User: How does this nanobody sit on its target, a winged helix-turn-helix DNA-binding domain protein from unclassified Queuovirinae?

Target: MPKKIKRLRTLLKNRKNHGKDTICYHLLTKWADMEGFEDWKAMVNDMTAEGWLAPMPSNDQIRFRITL

Starting nanobody: QVQLVESGGGSVQAGGSLRLSCAASGRNASNYNIAWFRQAPGKERENVAVIVVGLNITYYAESVKGRFTISRDNAKNTVYLQMNSLKPEDTAVYYCAAGDPDSFRPFQPSSYNYWGQGTQVTVSS

The predicted pose of the binder on its target:
Amino acid sequence: MPKKIKRLRTLLKNRKNHGKDTICYHLLTKWADMEGFEDWKAMVNDMTAEGWLAPMPSNDQIRFRITL
Amino acid sequence: QVQLVESGGGSVQAGGSLRLSCAASGRNASNYNIAWFRQAPGKERENVAVIVVGLNITYYAESVKGRFTISRDNAKNTVYLQMNSLKPEDTAVYYCAAGDPDSFRPFQPSSYNYWGQGTQVTVSS
Repeated sequence: MPKKIKRLRTLLKNRKNHGKDTICYHLLTKWADMEGFEDWKAMVNDMTAEGWLAPMPSNDQIRFRITL
Repeated sequence: QVQLVESGGGSVQAGGSLRLSCAASGRNASNYNIAWFRQAPGKERENVAVIVVGLNITYYAESVKGRFTISRDNAKNTVYLQMNSLKPEDTAVYYCAAGDPDSFRPFQPSSYNYWGQGTQVTVSS
């Protein structure tokens, strides 16, 4: 597994440990920038393929439930 | 500029299935998010399912999750809504809509610029 994806898993785990079990579009775009992904959608596709995120409909921003 | 035409609506008994189609035409039709919304009499239009361009996963309203499947056939510029295990509460006019692929609020009707005319789905018990 690439170094970037391992760090993303740690970031998700840390977020969940601080009582946050969802993640929204805004934070995902910041993480993609910080970790050098071309765009946040490619990053999210990798994370959903690993089973770390599940889609979560909302009345606001695109968001995901953290399923680690 | 995108034009959308829904088809496949009709009447079916509870437990039955229907497949709705949304044919898209216009330049770069595949570059739009596509959603199905529905509106029952006396209720507000609600999101049913969404394909976001660039995401491999799709979104479903909780009330249809596990029963409905949205899919896209890029060769035909057509999006489908496969509706299984239909219930009387699924009775509504179903609309497909196309909107900006960069929208971060694709569950809201206001994020969609192009709408079909709607197709009626009626589920009797």

Expert: All structures and binding effects here are computed, and would need experiments to confirm them. Numbering is sequential along each chain, not an antibody scheme.

In CDR2, the V53, G54 and N56 backbones hydrogen-bond to K41 and N45 on a target helix. Binder L55 rests against target W40, K41 and V44, while binder I57 and Y59 cover target P55 and F64. CDR3 meets a target loop, where binder F104 pairs backbones with target I62 and binder R105 forms a salt bridge with target D60.

User: The first step mutates the binder with T58P, S103N and F104M. T58 grazes target P55, S103 grazes target I62, and F104 packs against target Y25 and Q61. What happens?

Expert: The combination is predicted to strengthen binding and becomes the current lead. M104 keeps the backbone bond and touches target Y25, W40 and I62, while P58 and N103 add no contacts. Flexible methionine may fit better than a rigid ring, though no mutation is isolated.

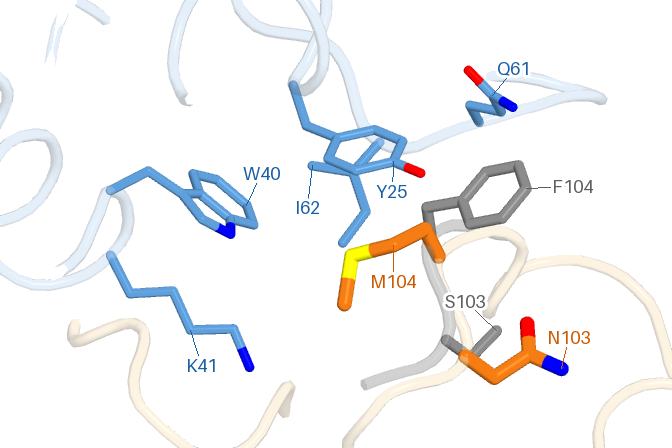
F104M and S103N near target Y25, W40 and I62, with old side chains gray, new ones orange and target residues blue. Throughout, dashed lines are the polar contacts of just the one model drawn; the description keeps to bonds found in a majority of the models.

User: What about G54M, L55Y, Y59E and F107L? G54 bonds to target N45, L55 and Y59 flank target F64, and F107 touches target S58 and I62.

Expert: This is expected to be a much weaker binder, with no reliable pose. Crowding at the helix and a charge on a nonpolar surface are both plausible causes.

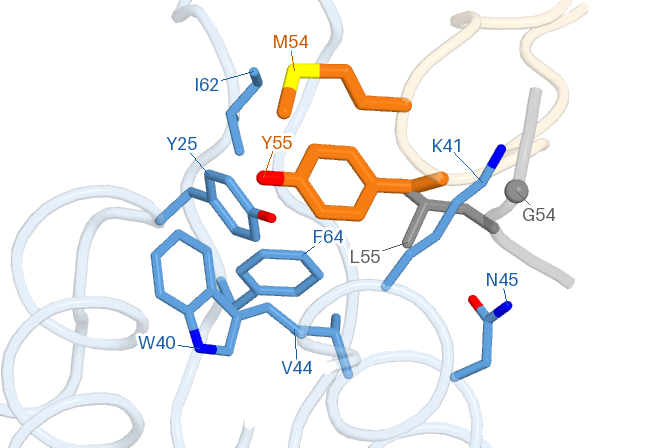
L55Y and G54M near target W40, K41, V44 and N45.

User: And G54P, L55H, N56S and Y59N? G54 and N56 bond to target N45, while L55 and Y59 cover nonpolar target residues.

Expert: Binding is predicted to weaken sharply, and the placement is uncertain. Proline may distort the loop, and the polar replacements probably suit those surfaces poorly.

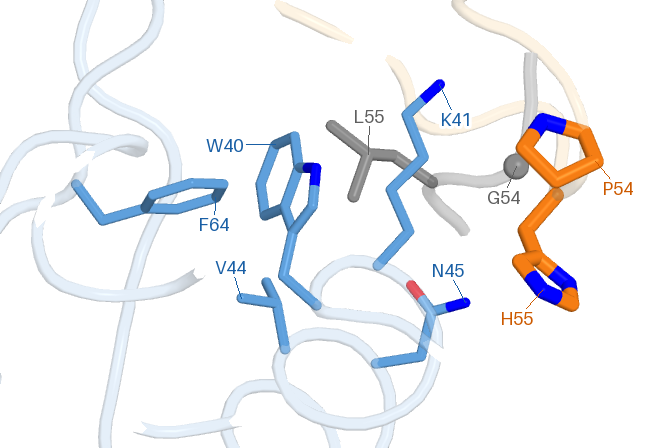
L55H and G54P, overlaid on the lead's pose, near target W40, K41 and N45.

User: Next come P58S, Y59M and F107Y. P58 skims target P55, Y59 contacts target P55, M56, I62 and F64, and F107 meets target S58 and I62.

Expert: The set is predicted to be neutral, so the current lead stays. M59 retains most of the packing, and Y107 hydrogen-bonds to the target M56 backbone but leaves target I62. Gains and losses may cancel.

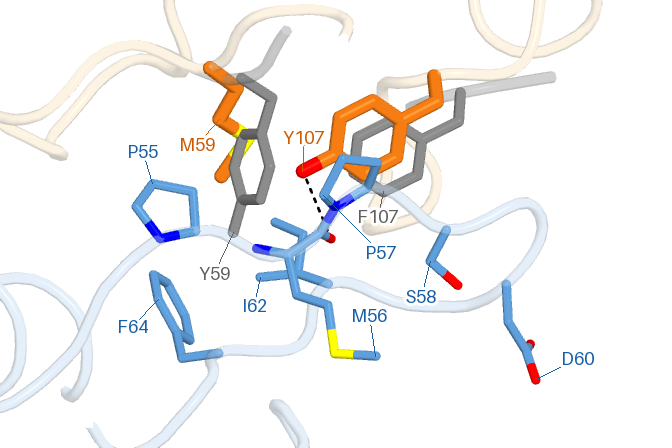
Y59M and F107Y near target P55, M56, S58 and F64.

User: How do N33D, V52I, M104T and R105G fare? N33 has no lasting contact, V52 and M104 touch target I62, and R105 pairs with target D60.

Expert: They are predicted to be strongly deleterious, leaving no dependable pose. Glycine cannot make the salt bridge and threonine lacks methionine's reach, either of which could matter.

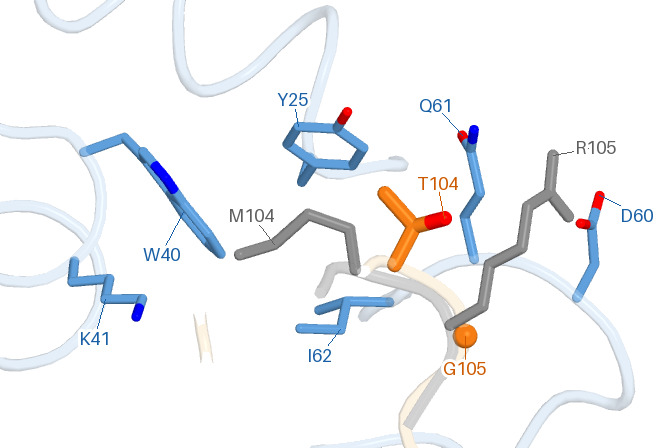
M104T and R105G, overlaid on the lead's pose, near target Y25, W40 and D60.

User: Consider L55A, P101G and F107L. L55 lies against target W40, K41, V44 and F64, P101's backbone bonds to target K41, and F107 touches target S58 and I62.

Expert: A far weaker binder is expected, and its position is unresolved. Smaller side chains probably bury less surface, and glycine may loosen CDR3.

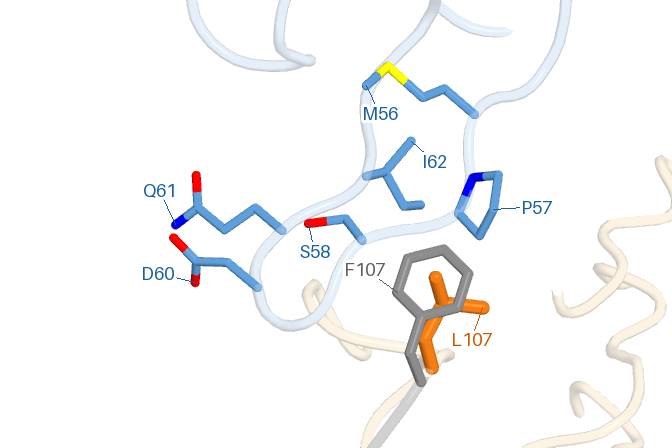
F107L, overlaid on the lead's pose, near target S58 and I62.

User: What do I57L and Q108I do? I57 packs against target T48 and P55, and Q108 now only brushes target N59 and D60.

Expert: The pair is predicted to be beneficial and is carried forward in the current lead. L57 keeps the same partners and I108 hardly reaches target N59, so the contacts do not explain the gain.

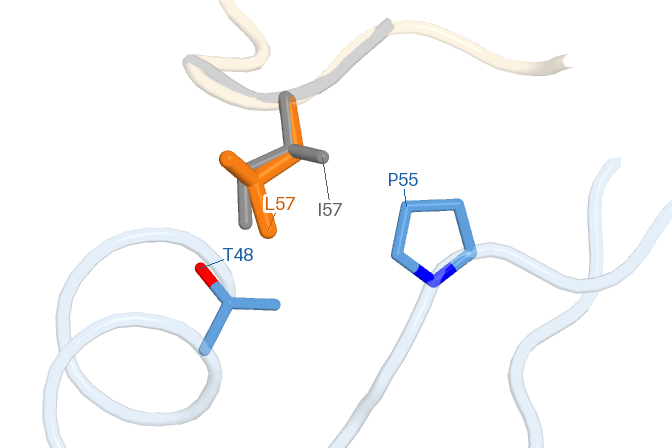
I57L beside target T48 and P55.

User: Now take L55I, Y59G and P101L. L55 sits against the target helix, Y59 covers target P55, M56 and F64 and bonds to the target R63 backbone, and P101 grazes target K41.

Expert: These mutations are predicted to weaken binding greatly, and no clear pose emerges. Glycine strips away the ring's packing, and isoleucine may branch too near the backbone to substitute for leucine.

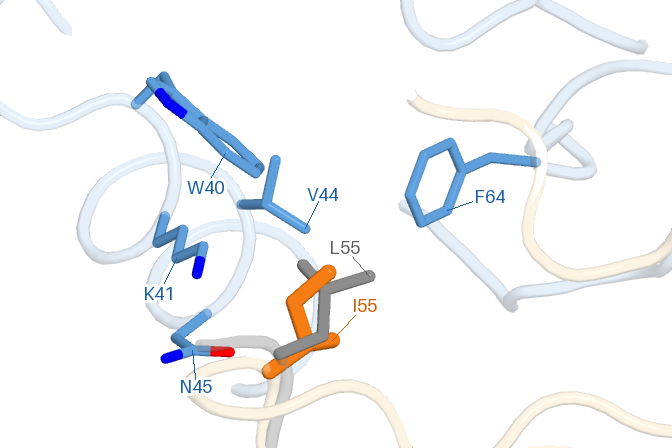
L55I near target W40, K41, V44 and F64.

User: What of G54L, N56R, P106L and I108F? G54 and N56 bond to target N45, P106 rests on target I62, and I108 skims target N59.

Expert: The variant is expected to be a much weaker binder, without a trustworthy placement. Added bulk could crowd target N45, and arginine may be repelled by target K41.

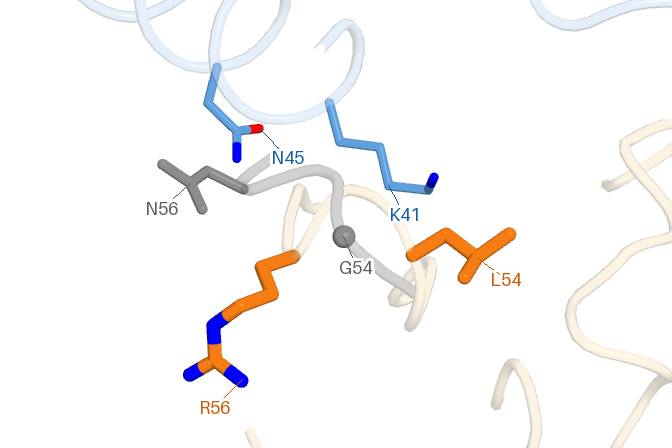
G54L and N56R near target K41 and N45.

User: And S30G with N56D? S30 makes no stable contact, while N56 packs against and hydrogen-bonds to target N45.

Expert: Binding is predicted to be about unchanged, and neither mutation is kept. G30 adds no contact, and D56 preserves the bonds to target N45, probably because aspartate resembles asparagine in shape and also accepts hydrogen bonds.

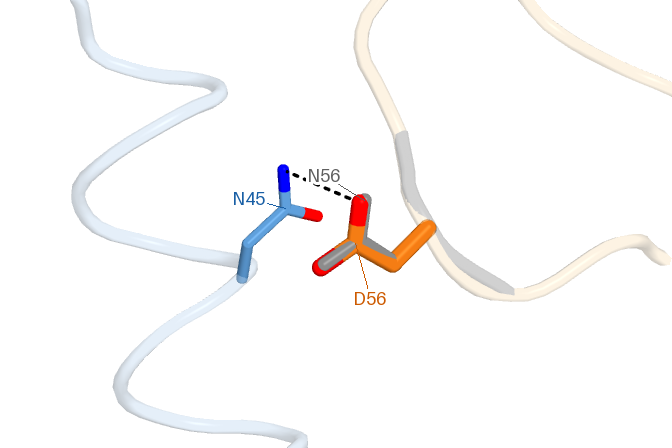
N56D beside target N45.

User: Suppose N56D comes with L57I and Y59F. N56 meets target N45, L57 meets target T48 and P55, and Y59 covers target P55, M56 and F64.

Expert: This step is predicted to be neutral, leaving the current lead in place. D56 and I57 keep their partners. F59 packs against target P55, I62 and F64 without the bond to target R63, suggesting that tyrosine's hydroxyl is dispensable.

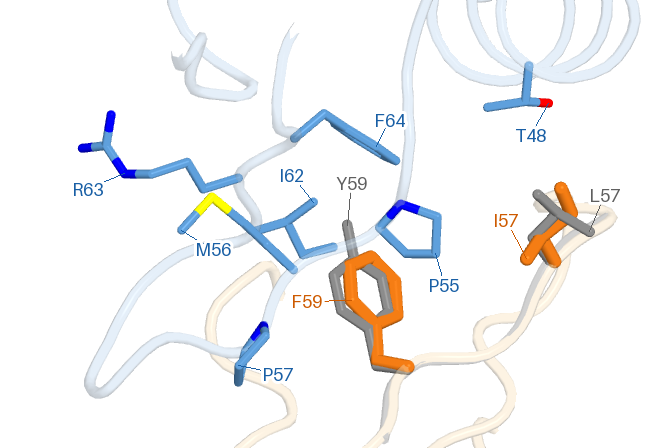
Y59F and L57I near target T48, P55, I62 and F64.

User: How about V52T, G54Y and Y59R? V52 touches target I62, G54 bonds to target N45, and Y59 lies over target P55 and F64.

Expert: The trio is predicted to be highly deleterious, with no convincing pose. Tyrosine may not fit where glycine sits, and the other mutations put polar groups against nonpolar surfaces.

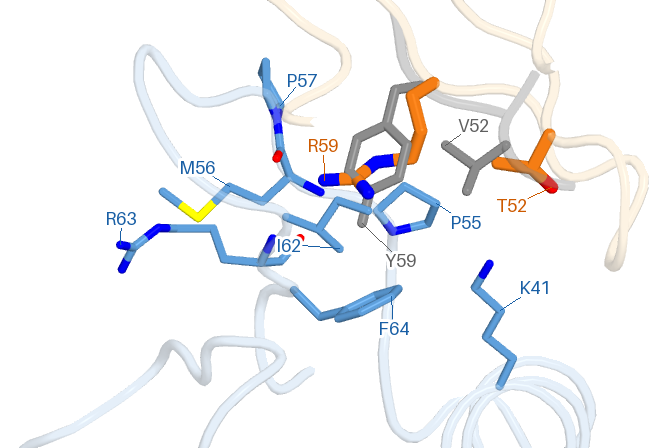
Y59R and V52T, overlaid on the lead's pose, near target P55, I62 and F64.

User: What follows from L55Y and I108M? L55 contacts target W40, K41, V44 and F64, whereas I108 only brushes target N59.

Expert: Binding is predicted to weaken greatly, and the pose is indeterminate. Since binder position 108 is peripheral, an oversized ring at 55 is the likelier cause.

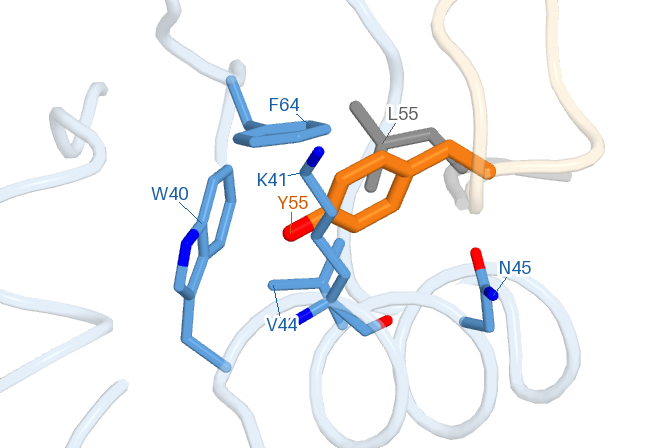
L55Y, overlaid on the lead's pose, near target W40, V44 and F64.

User: And L55V with P106I? L55 occupies that same patch, and P106 rests on target I62.

Expert: This is expected to be a far weaker binder. V55 touches only target K41, while I106 keeps target I62 and gains a backbone bond to target D60. Valine seems too short to fill the patch, although binder V52 and F107 also lose target I62.

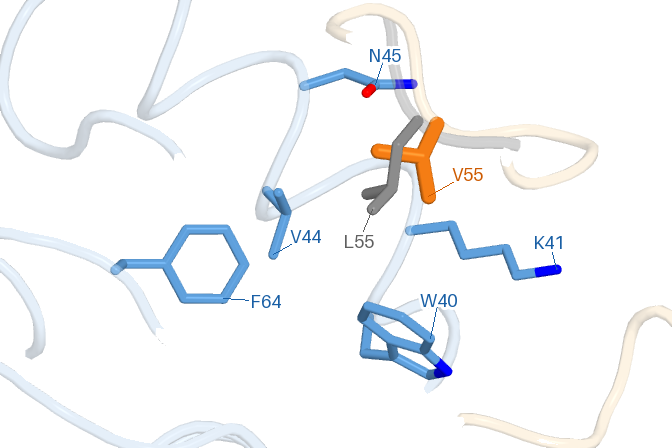
L55V near target W40, K41, V44 and F64.

User: Next are L55I, Y59R and P106V. L55 and Y59 both reach target F64, and P106 touches target I62.

Expert: Together they are predicted to be severely deleterious. I55 retains target W40 and K41 but loses V44 and F64. R59 still meets target P55 and F64, but V106 leaves target I62. Thinner nonpolar packing is a plausible explanation.

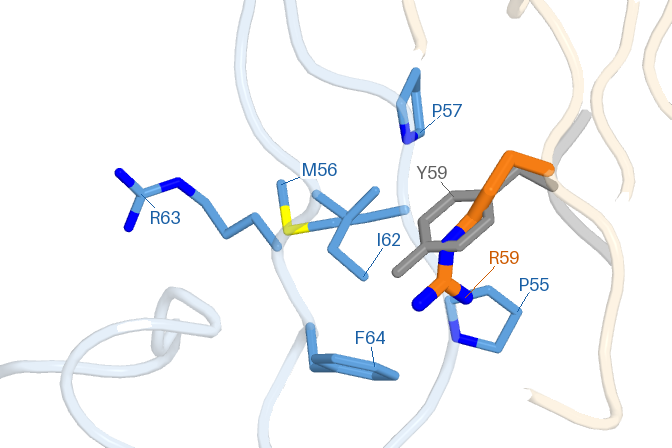
Y59R near target P55, M56 and F64.

User: What happens with P58M and Y59D? P58 grazes target P55, and Y59 spreads over target P55, M56 and F64.

Expert: A much weaker binder is expected, with no settled pose. Serine is tolerated at binder position 58 in an earlier combination, so suspicion falls on aspartate, which is short and costly to bury.

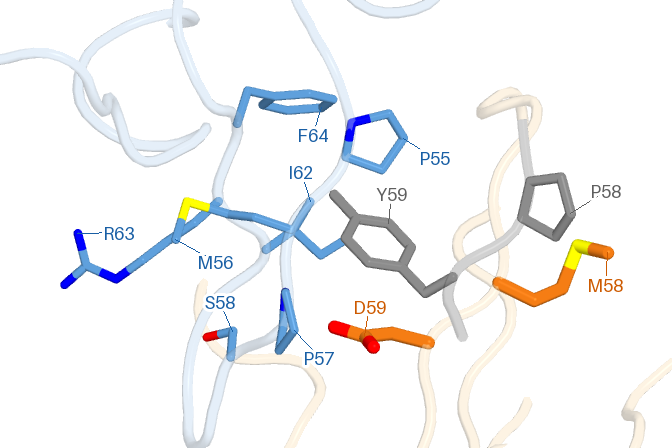
Y59D and P58M near target P55, M56 and F64.

User: And L57N with P106I? L57 packs against target T48 and P55, and P106 against target I62.

Expert: The effect is predicted to be neutral, so the current lead stands. N57 hydrogen-bonds to target T48 and still touches target P55, perhaps trading packing for a polar contact. I106 keeps target I62. Its tolerance here points to L55V as the main problem in their earlier pairing.

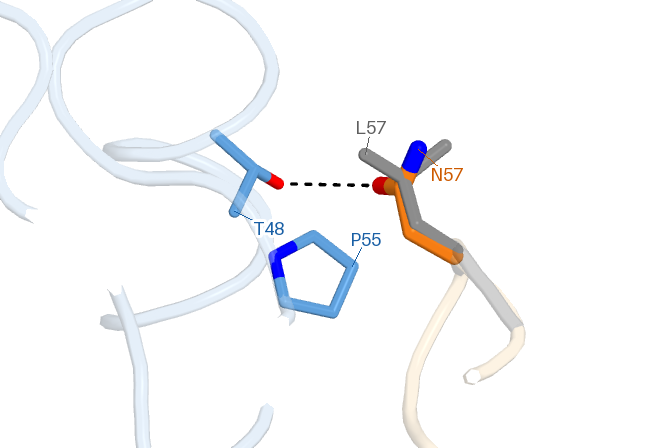
L57N beside target T48 and P55.

User: Consider Y32Q, N56D, Y59F and Y112F. Y32 and Y112 lack steady contacts, N56 bonds to target N45, and Y59 covers target P55, M56 and F64.

Expert: This is expected to be a stronger binder, and it becomes the current lead. D56 keeps target N45, and F59 meets target P55, I62 and F64, as in the neutral step with L57I. Q32 and F112 make no lasting contact, so the interface does not explain the difference.

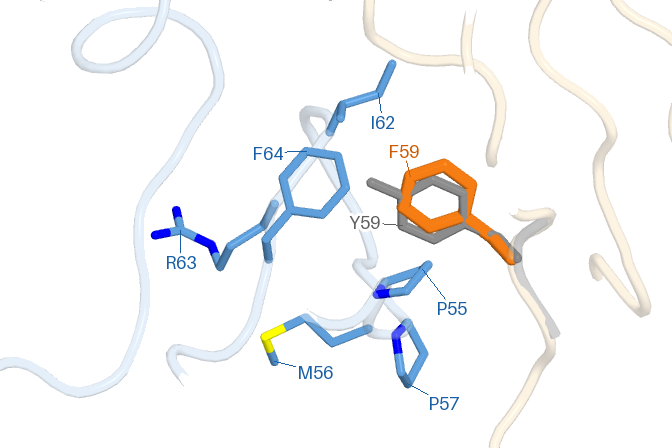
Y59F near target P55, I62 and F64.

User: What about G54V and P106L? G54's backbone bonds to target N45, and P106 rests on target I62.

Expert: They are predicted to weaken binding sharply, leaving no reliable pose or reason to change the lead. Every replacement of G54 accompanies a large loss, suggesting that the loop needs glycine's small size or flexibility, though none is tested alone.

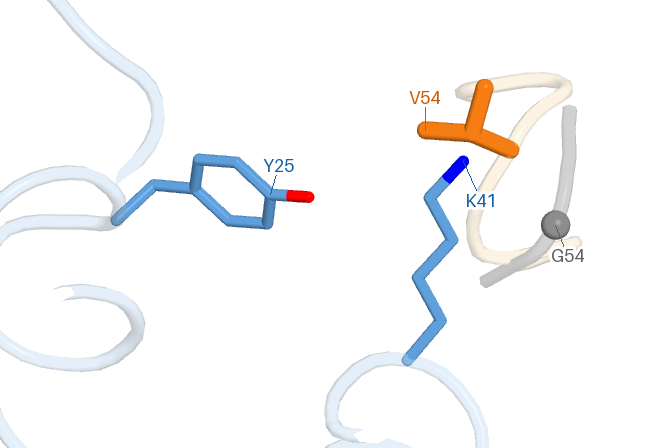
G54V near target Y25 and K41.

User: Which design is best overall, and what does this target want?

Expert: The best design carries Y32Q, N56D, I57L, T58P, Y59F, S103N, F104M, Q108I and Y112F. It is expected to be a much stronger binder than the starting nanobody, and its interface is confidently modelled.

Final nanobody: QVQLVESGGGSVQAGGSLRLSCAASGRNASNQNIAWFRQAPGKERENVAVIVVGLDLPFYAESVKGRFTISRDNAKNTVYLQMNSLKPEDTAVYYCAAGDPDNMRPFIPSSFNYWGQGTQVTVSS

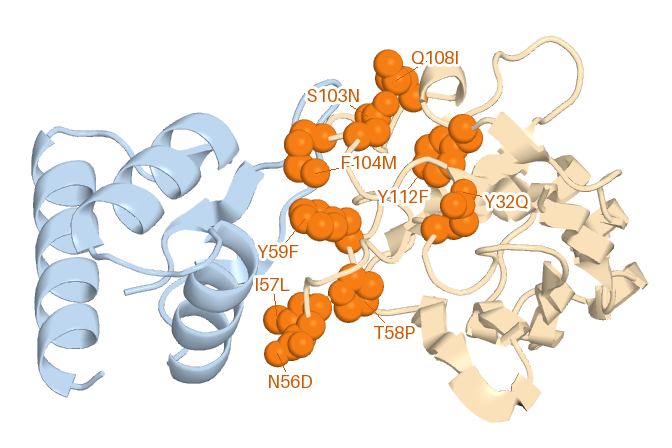
The whole final complex, with the target pale blue, the binder pale orange and side chains that differ from the start as orange spheres.

In CDR2, the predictions favor glycine at 54, leucine at 55 against target K41, V44 and F64, and asparagine or aspartate at 56 facing target N45. Binder position 57 accepts leucine, isoleucine or asparagine beside target T48. Position 59 suits a large, mostly nonpolar side chain, such as phenylalanine, tyrosine or methionine, over target P55 and F64.

In CDR3, they favor methionine at 104 against target Y25 and W40, arginine at 105 opposite target D60, proline or isoleucine at 106 on target I62, and an aromatic ring at 107. Because the mutations come in groups, these preferences are inferences. The predictions argue most consistently against replacing binder G54 or L55, or putting a small or charged residue at 59.